Variants of a minibinder against azurin

The target is bacterial azurin: MNIKGFKYVLTFIASVLMLTSCSVENDVTKIVITSDDYMKFNTREIIVKKGKVVKLTLKHIGKLDVQVMGHNFVLLKKKADILEFASKAAMASKNQYIPVEPNEVIAYTDMIGGGQETTIEFLAPKVGVYDFICSFPGHYAMMKGKFIVE

The starting binder is an 82-residue minibinder: GLSEEERKERFKELLAEFKRLLKIQRRNGGDHKKLDALADVIADYMEEHKDNPQEEALDRIQFFLDIFEFVLNKQIAEKRAQ

Structure prediction before any mutation:
Amino acid sequence: MNIKGFKYVLTFIASVLMLTSCSVENDVTKIVITSDDYMKFNTREIIVKKGKVVKLTLKHIGKLDVQVMGHNFVLLKKKADILEFASKAAMASKNQYIPVEPNEVIAYTDMIGGGQETTIEFLAPKVGVYDFICSFPGHYAMMKGKFIVE
Amino acid sequence: GLSEEERKERFKELLAEFKRLLKIQRRNGGDHKKLDALADVIADYMEEHKDNPQEEALDRIQFFLDIFEFVLNKQIAEKRAQ
């Protein structure tokens, strides 16, 4: 291989390395969900692929303070009882309405108020259908949906 | 489902409950800025739905009042624990 052929080989290697960096970005599923001053999420259903890291951002698009209209996103295990969990969560005011050592929870965000946002990352659980809720006292009645892993 | 007359009666009951909670808030004094903001949202929502309240709106008003009462009672309890 002569000097000119060696120069083209080095250029080709650099180009290949740039292409491989793009594929890493496709391993994360980015989800944005909103909540408001009317006790609503903007969706009742989230669908993700198995084996992906989920980067979930919760936005509070309202104006009310966290103490009167706080919202979080709480992903529950398949066997979890929403009512039983929500009742325990309502007692956990000192821990942003998440029970200490929450065995029923796969992932949860901080409790946020109007104009705030928060982001969590978690591995998508096994294929199946899961419940998500807001655990602020009473909110689960109107703030719940399905998290579907395919 | 509820008839139009039943929905209007339920709205009147919710309005009376809201007024009752507002009276309790005024009697407890202090800076109620966060609860006042919630009360404004509830009042605006009730005004929007007063003429033909649907069952979903009535349910949401009930949950609003339950939250308002919860926060109010928590604030009262915290003041008395001083």
């Amino acid at each position: 291989m002569n000097i000119k052929g060696f120069k083209y080989v080095l250029t080709f290697i650099a180009s290949v390395l740039m292409l491989t960096s793009c594929s890493v970005e496709n391993d994360v599923t980015k989800i944005v969900i909103t909540s408001d001053d009317y006790m609503k999420f903007n969706t009742r259903e989230i669908i993700v692929k198995k084996g992906k890291v989920v980067k979930l951002t919760l936005k509070h698009i309202g104006k009310l303070d966290v103490q009167v209209m706080g919202h979080n996103f709480v992903l529950l295990k398949k066997k979890a009882d929403i009512l039983e969990f929500a009742s325990k969560a309502a007692m956990a005011s000192k821990n942003q309405y998440i029970p200490v050592e929450p065995n029923e929870v796969i992932a949860y965000t901080d409790m946020i108020g109007g104009g705030q946002e928060t982001t969590i990352e978690f591995l998508a659980p096994k294929v199946g259908v899961y419940d998500f809720i807001c655990s602020f006292p009473g909110h689960y009645a109107m703030m719940k949906g399905k998290f579907i892993v395919e | 489902g509820l008839s139009e007359e039943e929905r209007k009666e339920r709205f009147k009951e919710l309005l009376a409950e809201f007024k009752r909670l507002l009276k309790i808030q005024r009697r407890n004094g202090g800076d109620h800025k966060k609860l006042d903001a919630l009360a404004d949202v509830i009042a605006d929502y009730m005004e929007e739905h007063k003429d033909n309240p649907q069952e979903e709106a009535l349910d949401r008003i009930q949950f609003f009042l339950d939250i308002f009462e919860f926060v109010l009672n928590k604030q009262i309890a915290e003041k008395r624990a001083q």

All structures and outcomes here come from computational prediction, and none has been measured.

Is the F70E mutant expected to keep, gain or lose binding to azurin? It is likely to lose a great deal compared with the starting design, which serves as the reference, meaning the best design so far. Phe70, on the binder's third helix, rests against Pro137 in a target loop, whereas glutamate finds no stable partner. Binder Ile67 also loses touch with target His139, among other shifts. A flexible, charged side chain is probably a poor substitute for an aromatic face lying against a proline ring.

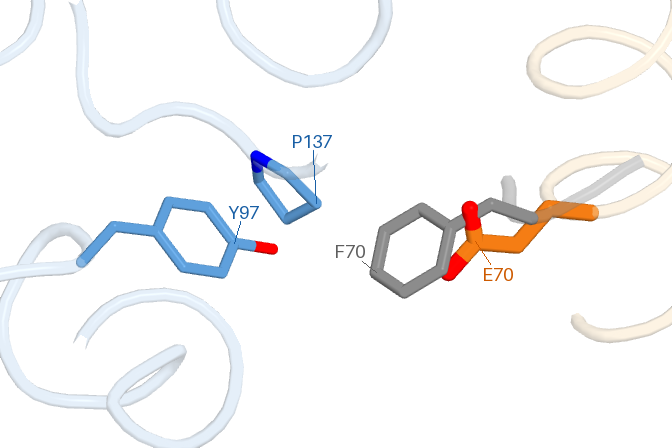
F70E beside target Tyr97 and Pro137, with the old side chain in gray, the new one in orange and target residues in blue. Throughout, dashed lines are the polar contacts of just the one model drawn; the text counts only contacts that most of the models share.

Is L38Y a replacement I would regret ordering? Probably, since predicted binding gets worse. Leu38, on the binder's second helix, touches target Val68. Tyrosine keeps that contact and also reaches target Leu64 and Met69, but binder Phe64 no longer lies against Met69, and binder Lys34 stops packing against target Gln67. The larger ring seems to win its contacts at its neighbors' expense, and the reference keeps its leucine.

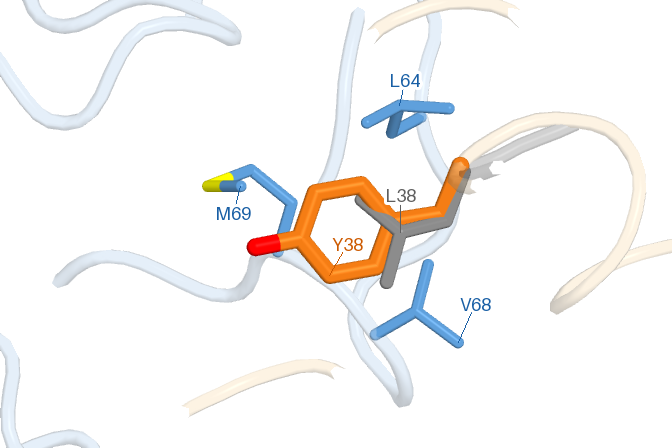
L38Y with target Leu64, Val68 and Met69.

Suppose R60F were present. Would the design become a poorer binder? Yes, it is predicted to be a far poorer one. Arg60, on the binder's third helix, donates a hydrogen bond to the backbone of target Tyr38 and lies along target Lys40 and Met142. The mutant cannot be placed on azurin with confidence, so its contacts are unknown. Phenylalanine's side chain cannot make that hydrogen bond, which may be part of the cost.

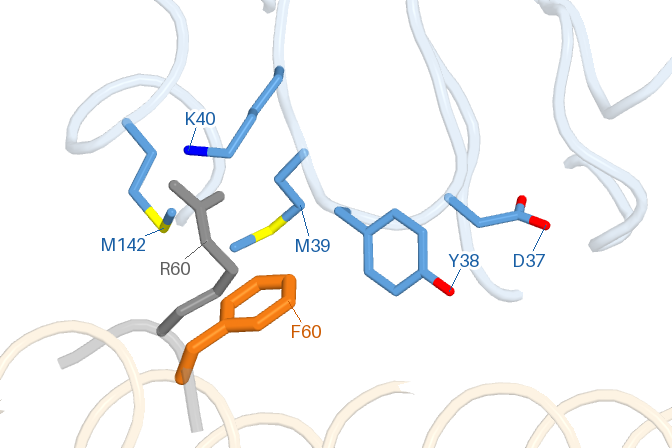
R60F with target Asp37, Tyr38, Met39, Lys40 and Met142.

How does predicted affinity change with Y45M? It falls steeply. In the reference, Tyr45 of the binder's second helix meets target Tyr38, pairing one aromatic side chain with another. With methionine there, no reliable model of the complex emerges. A plausible reading is that a slender, flexible chain cannot stand in for the broad, rigid ring.

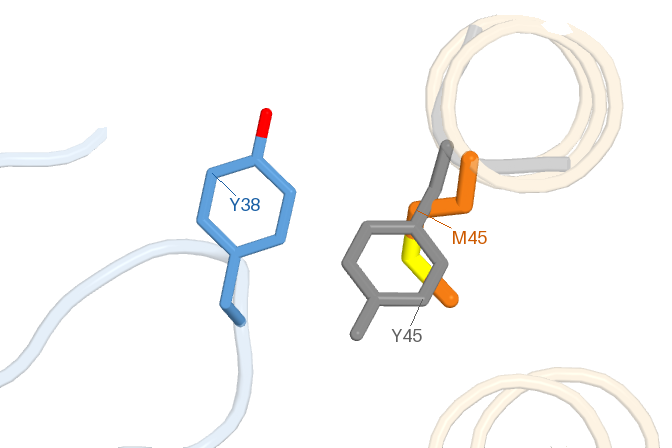
Y45M next to target Tyr38.

Does the F63Y mutant represent an improvement in binding? No, modelled binding is neither better nor worse, and the reference is unchanged. Phe63, on the binder's third helix, sits against target Met39, Ala141 and Met142, and tyrosine meets the same residues. The two rings are close in size and shape, and the added hydroxyl appears to make little difference here.

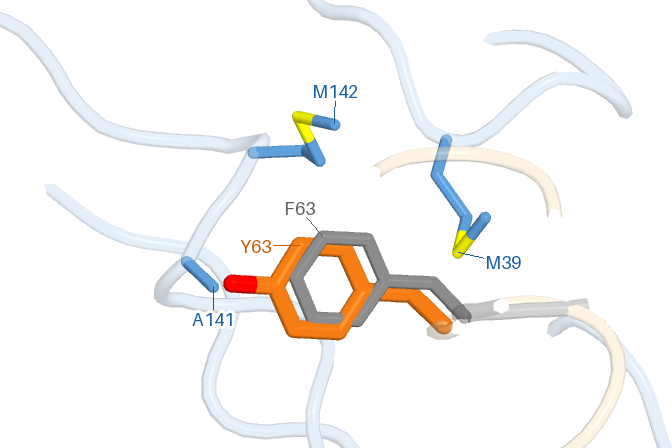
F63Y among target Met39, Ala141 and Met142.

Should I expect the F63S mutant to keep, gain or lose binding? It is predicted to gain a great deal. Serine retains contact with target Met39 but gives up the ring's contacts with Ala141 and Met142. Elsewhere, binder Arg60 adds a hydrogen bond to the backbone of target Met39 and binder Phe70 comes against target Tyr97, although binder Lys34 stops packing against target Gln67. This suggests that a bulky ring at position 63 keeps the third helix from settling onto the target's loops. F63S is carried forward as the new reference.

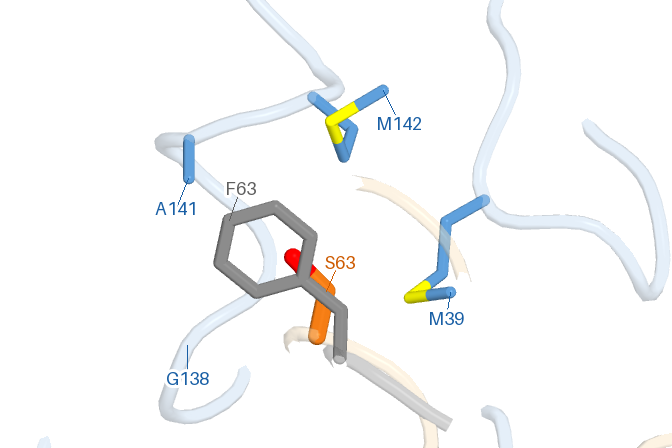
F63S with target Met39, Gly138, Ala141 and Met142.

Would I regret adding F64M to this reference? Probably, as computed binding weakens. Phe64, on the binder's third helix, nestles among target Tyr38, Met39 and Met69. Methionine only grazes target Asp37, Tyr38 and Met39, and the contact between binder Phe70 and target Tyr97 disappears. Both side chains are hydrophobic, so it is likely the ring's breadth and shape that suit this patch.

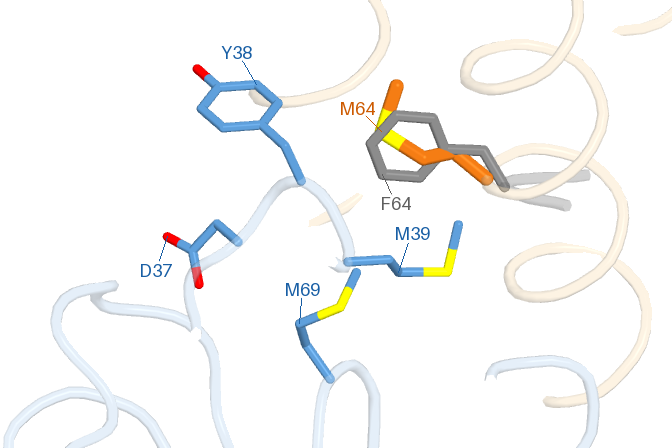
F64M with target Asp37, Tyr38, Met39 and Met69.

If the reference carried R60V, would it be a poorer binder? Yes, a poorer one by prediction. Binder Arg60 now hydrogen-bonds to the backbone of target Tyr38 and Met39 while lying against Lys40 and Met142. Valine keeps only the Met142 contact. Binder Lys34 regains its packing with target Gln67, but that apparently cannot make up for losing arginine's reach and polar tip.

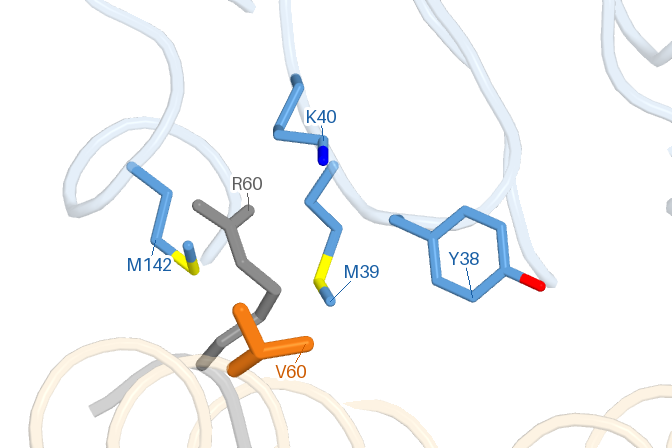
R60V beside target Tyr38, Met39, Lys40 and Met142.

What happens to predicted affinity with F64V? It drops sharply. Where binder Phe64 spans target Tyr38, Met39 and Met69, valine reaches Met39 alone, and binder Phe70 again parts from target Tyr97. The short, branched valine fares worse than the longer methionine, consistent with a site that needs a large side chain to fill it.

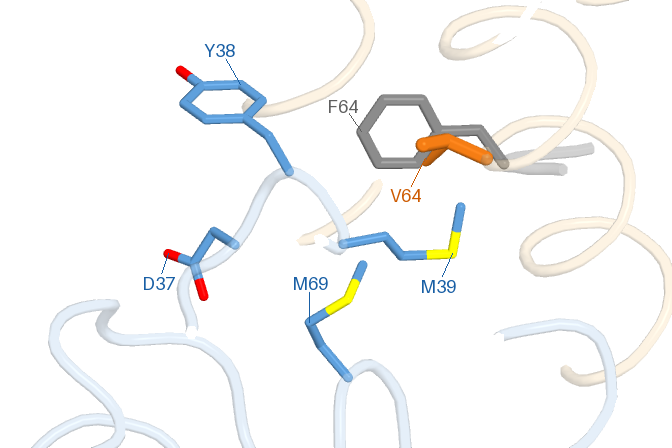
F64V near target Asp37, Tyr38, Met39 and Met69.

Is the Y45Q mutant an improvement in binding? No, it is a predicted regression. Glutamine still touches target Tyr38, as binder Tyr45 does, so the contacts alone do not explain the decline. Its flat amide may offer a smaller and more polar packing surface than the aromatic ring it replaces.

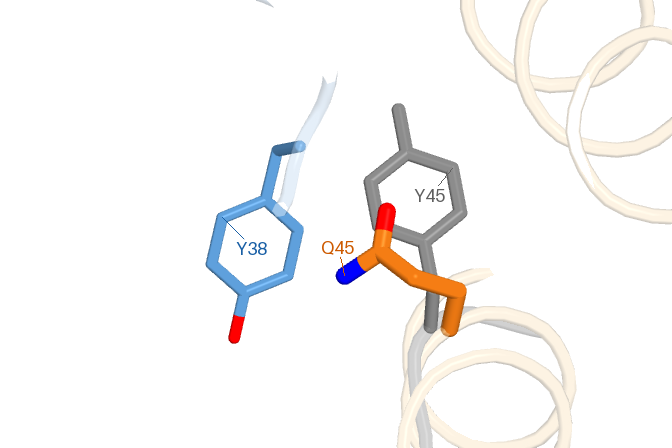
Y45Q beside target Tyr38.

With Ser63 now in the binder, is L38Y expected to keep, gain or lose binding? It is likely to lose binding here too. Tyrosine again extends the leucine's contact with target Val68 to Leu64 and Met69, and binder Phe64 again loses Met69. Binder Ser63 also leaves target Met39, and binder Phe70 leaves target Tyr97. A loss on both backgrounds supports the idea that extra bulk at this spot on the second helix disturbs the packing of the third.

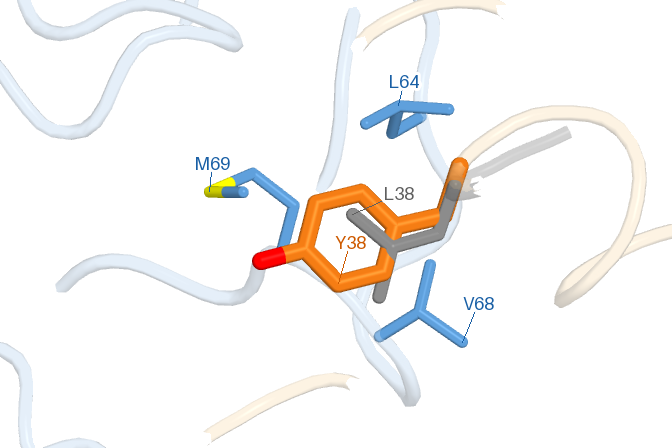
L38Y shown against target Leu64, Val68 and Met69.

As far as binding goes, would I be sorry to have ordered K34Y? Probably, because it is predicted to bind far worse. Lys34, on the binder's second helix, rests against target Asp65, forms a salt bridge with it and hydrogen-bonds to target Gln67. Tyrosine touches target Asp65 and Val68 but makes neither polar interaction, and binder Phe70 loses target Tyr97. The positive charge facing the aspartate is likely worth more than the packing a neutral ring supplies.

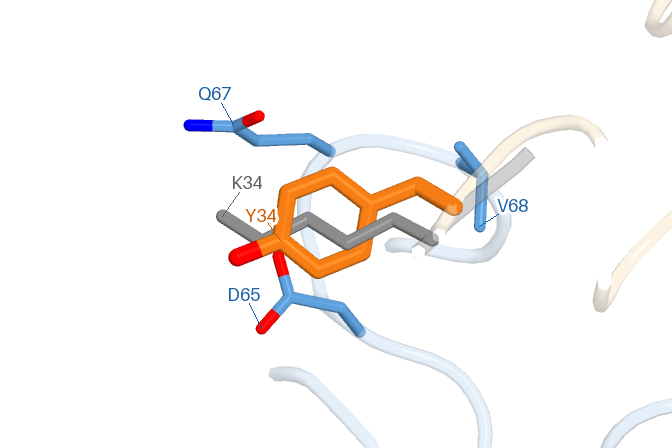
K34Y with target Asp65, Gln67 and Val68.

Suppose S63A were introduced. Would the design bind more poorly? No, it is predicted to be about as good as before. Alanine touches target Met39 just as serine does, and the other contacts hold. Since alanine lacks the hydroxyl, and tyrosine behaves like phenylalanine, the benefit at binder position 63 seems to come from small size. The reference keeps Ser63.

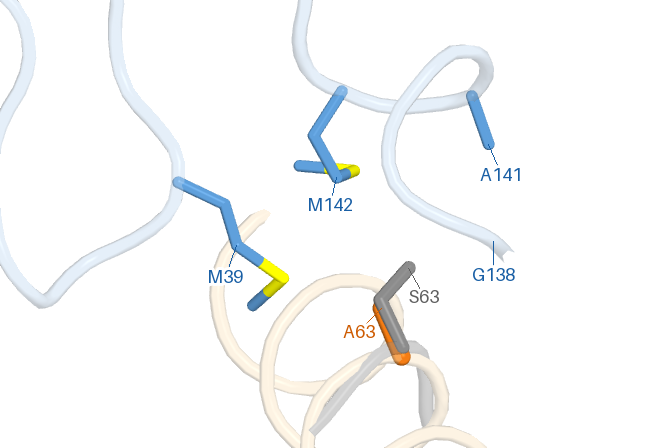
S63A among target Met39, Gly138, Ala141 and Met142.

What change in predicted affinity results from Y45L? It falls a long way. Leucine preserves the contact with target Tyr38, but binder Ser63 loses target Met39, and binder Arg60 brings its positive charge close to that of target Lys40. These shifts may reflect a less favorable seating of the binder. With methionine, glutamine and leucine all falling short of tyrosine, an aromatic ring looks more useful here than hydrophobicity alone, though no mutant separates the ring from its hydroxyl.

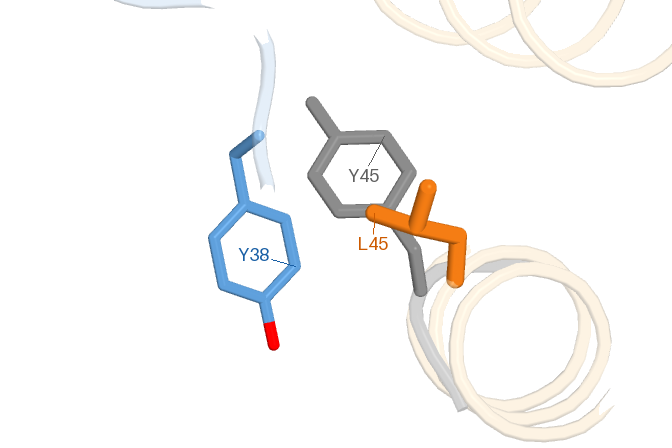
Y45L with target Tyr38.

Does R60I improve binding to azurin? No, modelled binding declines. Like valine, isoleucine touches only target Met142, giving up arginine's contact with Lys40 and its hydrogen bonds to the backbone of Tyr38 and Met39. Binder Lys34 picks up packing with target Gln67, while binder Val41 loses target Tyr38. Every nonpolar replacement tried at position 60 does worse, which points to the backbone hydrogen bonds as an important part of arginine's contribution.

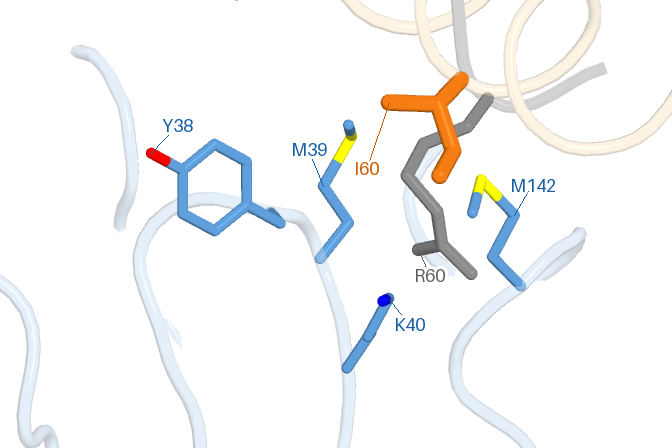
R60I near target Tyr38, Met39, Lys40 and Met142.

Is the F70V mutant likely to keep, gain or lose binding? It is expected to lose binding. Binder Phe70 lies against target Tyr97 and Pro137 in the reference, while valine makes no lasting contact with azurin. Valine is nonpolar but presumably too short to bridge the gap. Taken with the glutamate mutant, this suggests that the position needs the reach and flat surface of a ring.

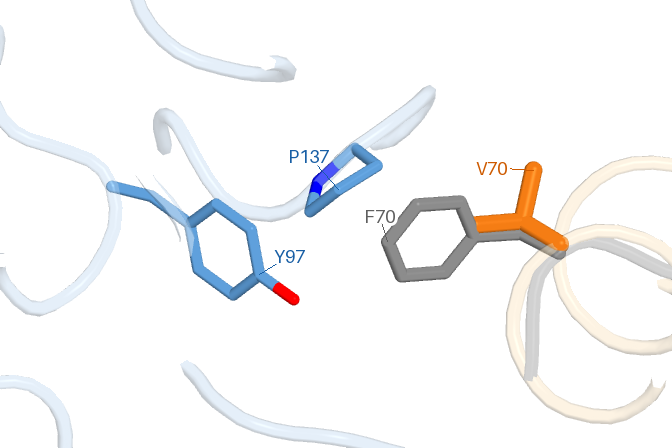
F70V with target Tyr97 and Pro137.

Is I67S something I would regret ordering? No, it improves predicted binding. Ile67, on the binder's third helix, leans on target Met39 and His139. Serine exchanges that packing for hydrogen bonds to target His139 and the backbone of Pro137. Binder Lys34 also gains contact with target Val68, and binder Glu56 forms a salt bridge with target Arg44, although binder Arg60 now lies near that same positive charge. A small hydroxyl-bearing side chain seems to suit the polar groups of this loop, though its size and its hydrogen bonding are not tested separately. The mutant becomes the reference.

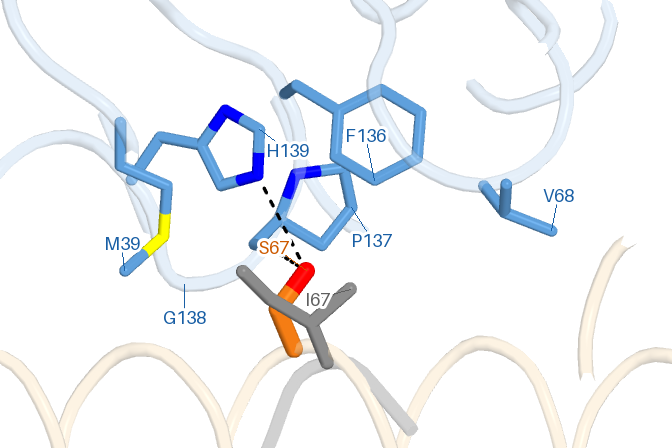
I67S with target Met39, Val68, Phe136, Pro137, Gly138 and His139.

The best design of the series carries F63S and I67S, ranks far above the start and has a confidently predicted interface. Its sequence is: GLSEEERKERFKELLAEFKRLLKIQRRNGGDHKKLDALADVIADYMEEHKDNPQEEALDRIQSFLDSFEFVLNKQIAEKRAQ

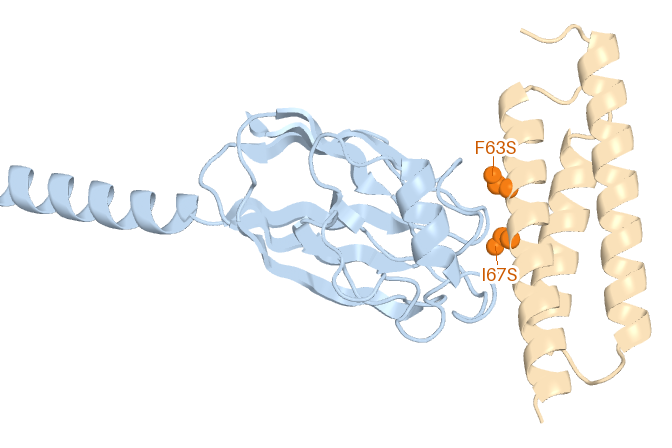
The whole final complex, with azurin in pale blue, the binder in pale orange and the side chains changed by F63S and I67S as orange spheres.

What does azurin want from a binder? The predictions favor aromatic side chains spread across a site made mostly of loops: binder Tyr45 against target Tyr38, binder Phe64 among target Tyr38, Met39 and Met69, and binder Phe70 against target Ala90, Tyr97 and Pro137. They also favor long, positively charged residues where there are polar partners, with binder Lys34 engaging target Asp65 and Gln67, and binder Arg60 bonding to the backbone of target Tyr38 and Met39.

Between these large residues, the predictions favor restraint. Binder position 63 does best with something small, either serine or alanine. Position 67 does better with a serine that can hydrogen-bond to the target loop around Pro137 and His139, and position 38 prefers leucine to tyrosine against target Val68. The modelled results argue against bulky rings at binder positions 38 and 63, against removing the rings at 45, 64 and 70, and against trading the polar interactions at 34 and 60 for packing alone.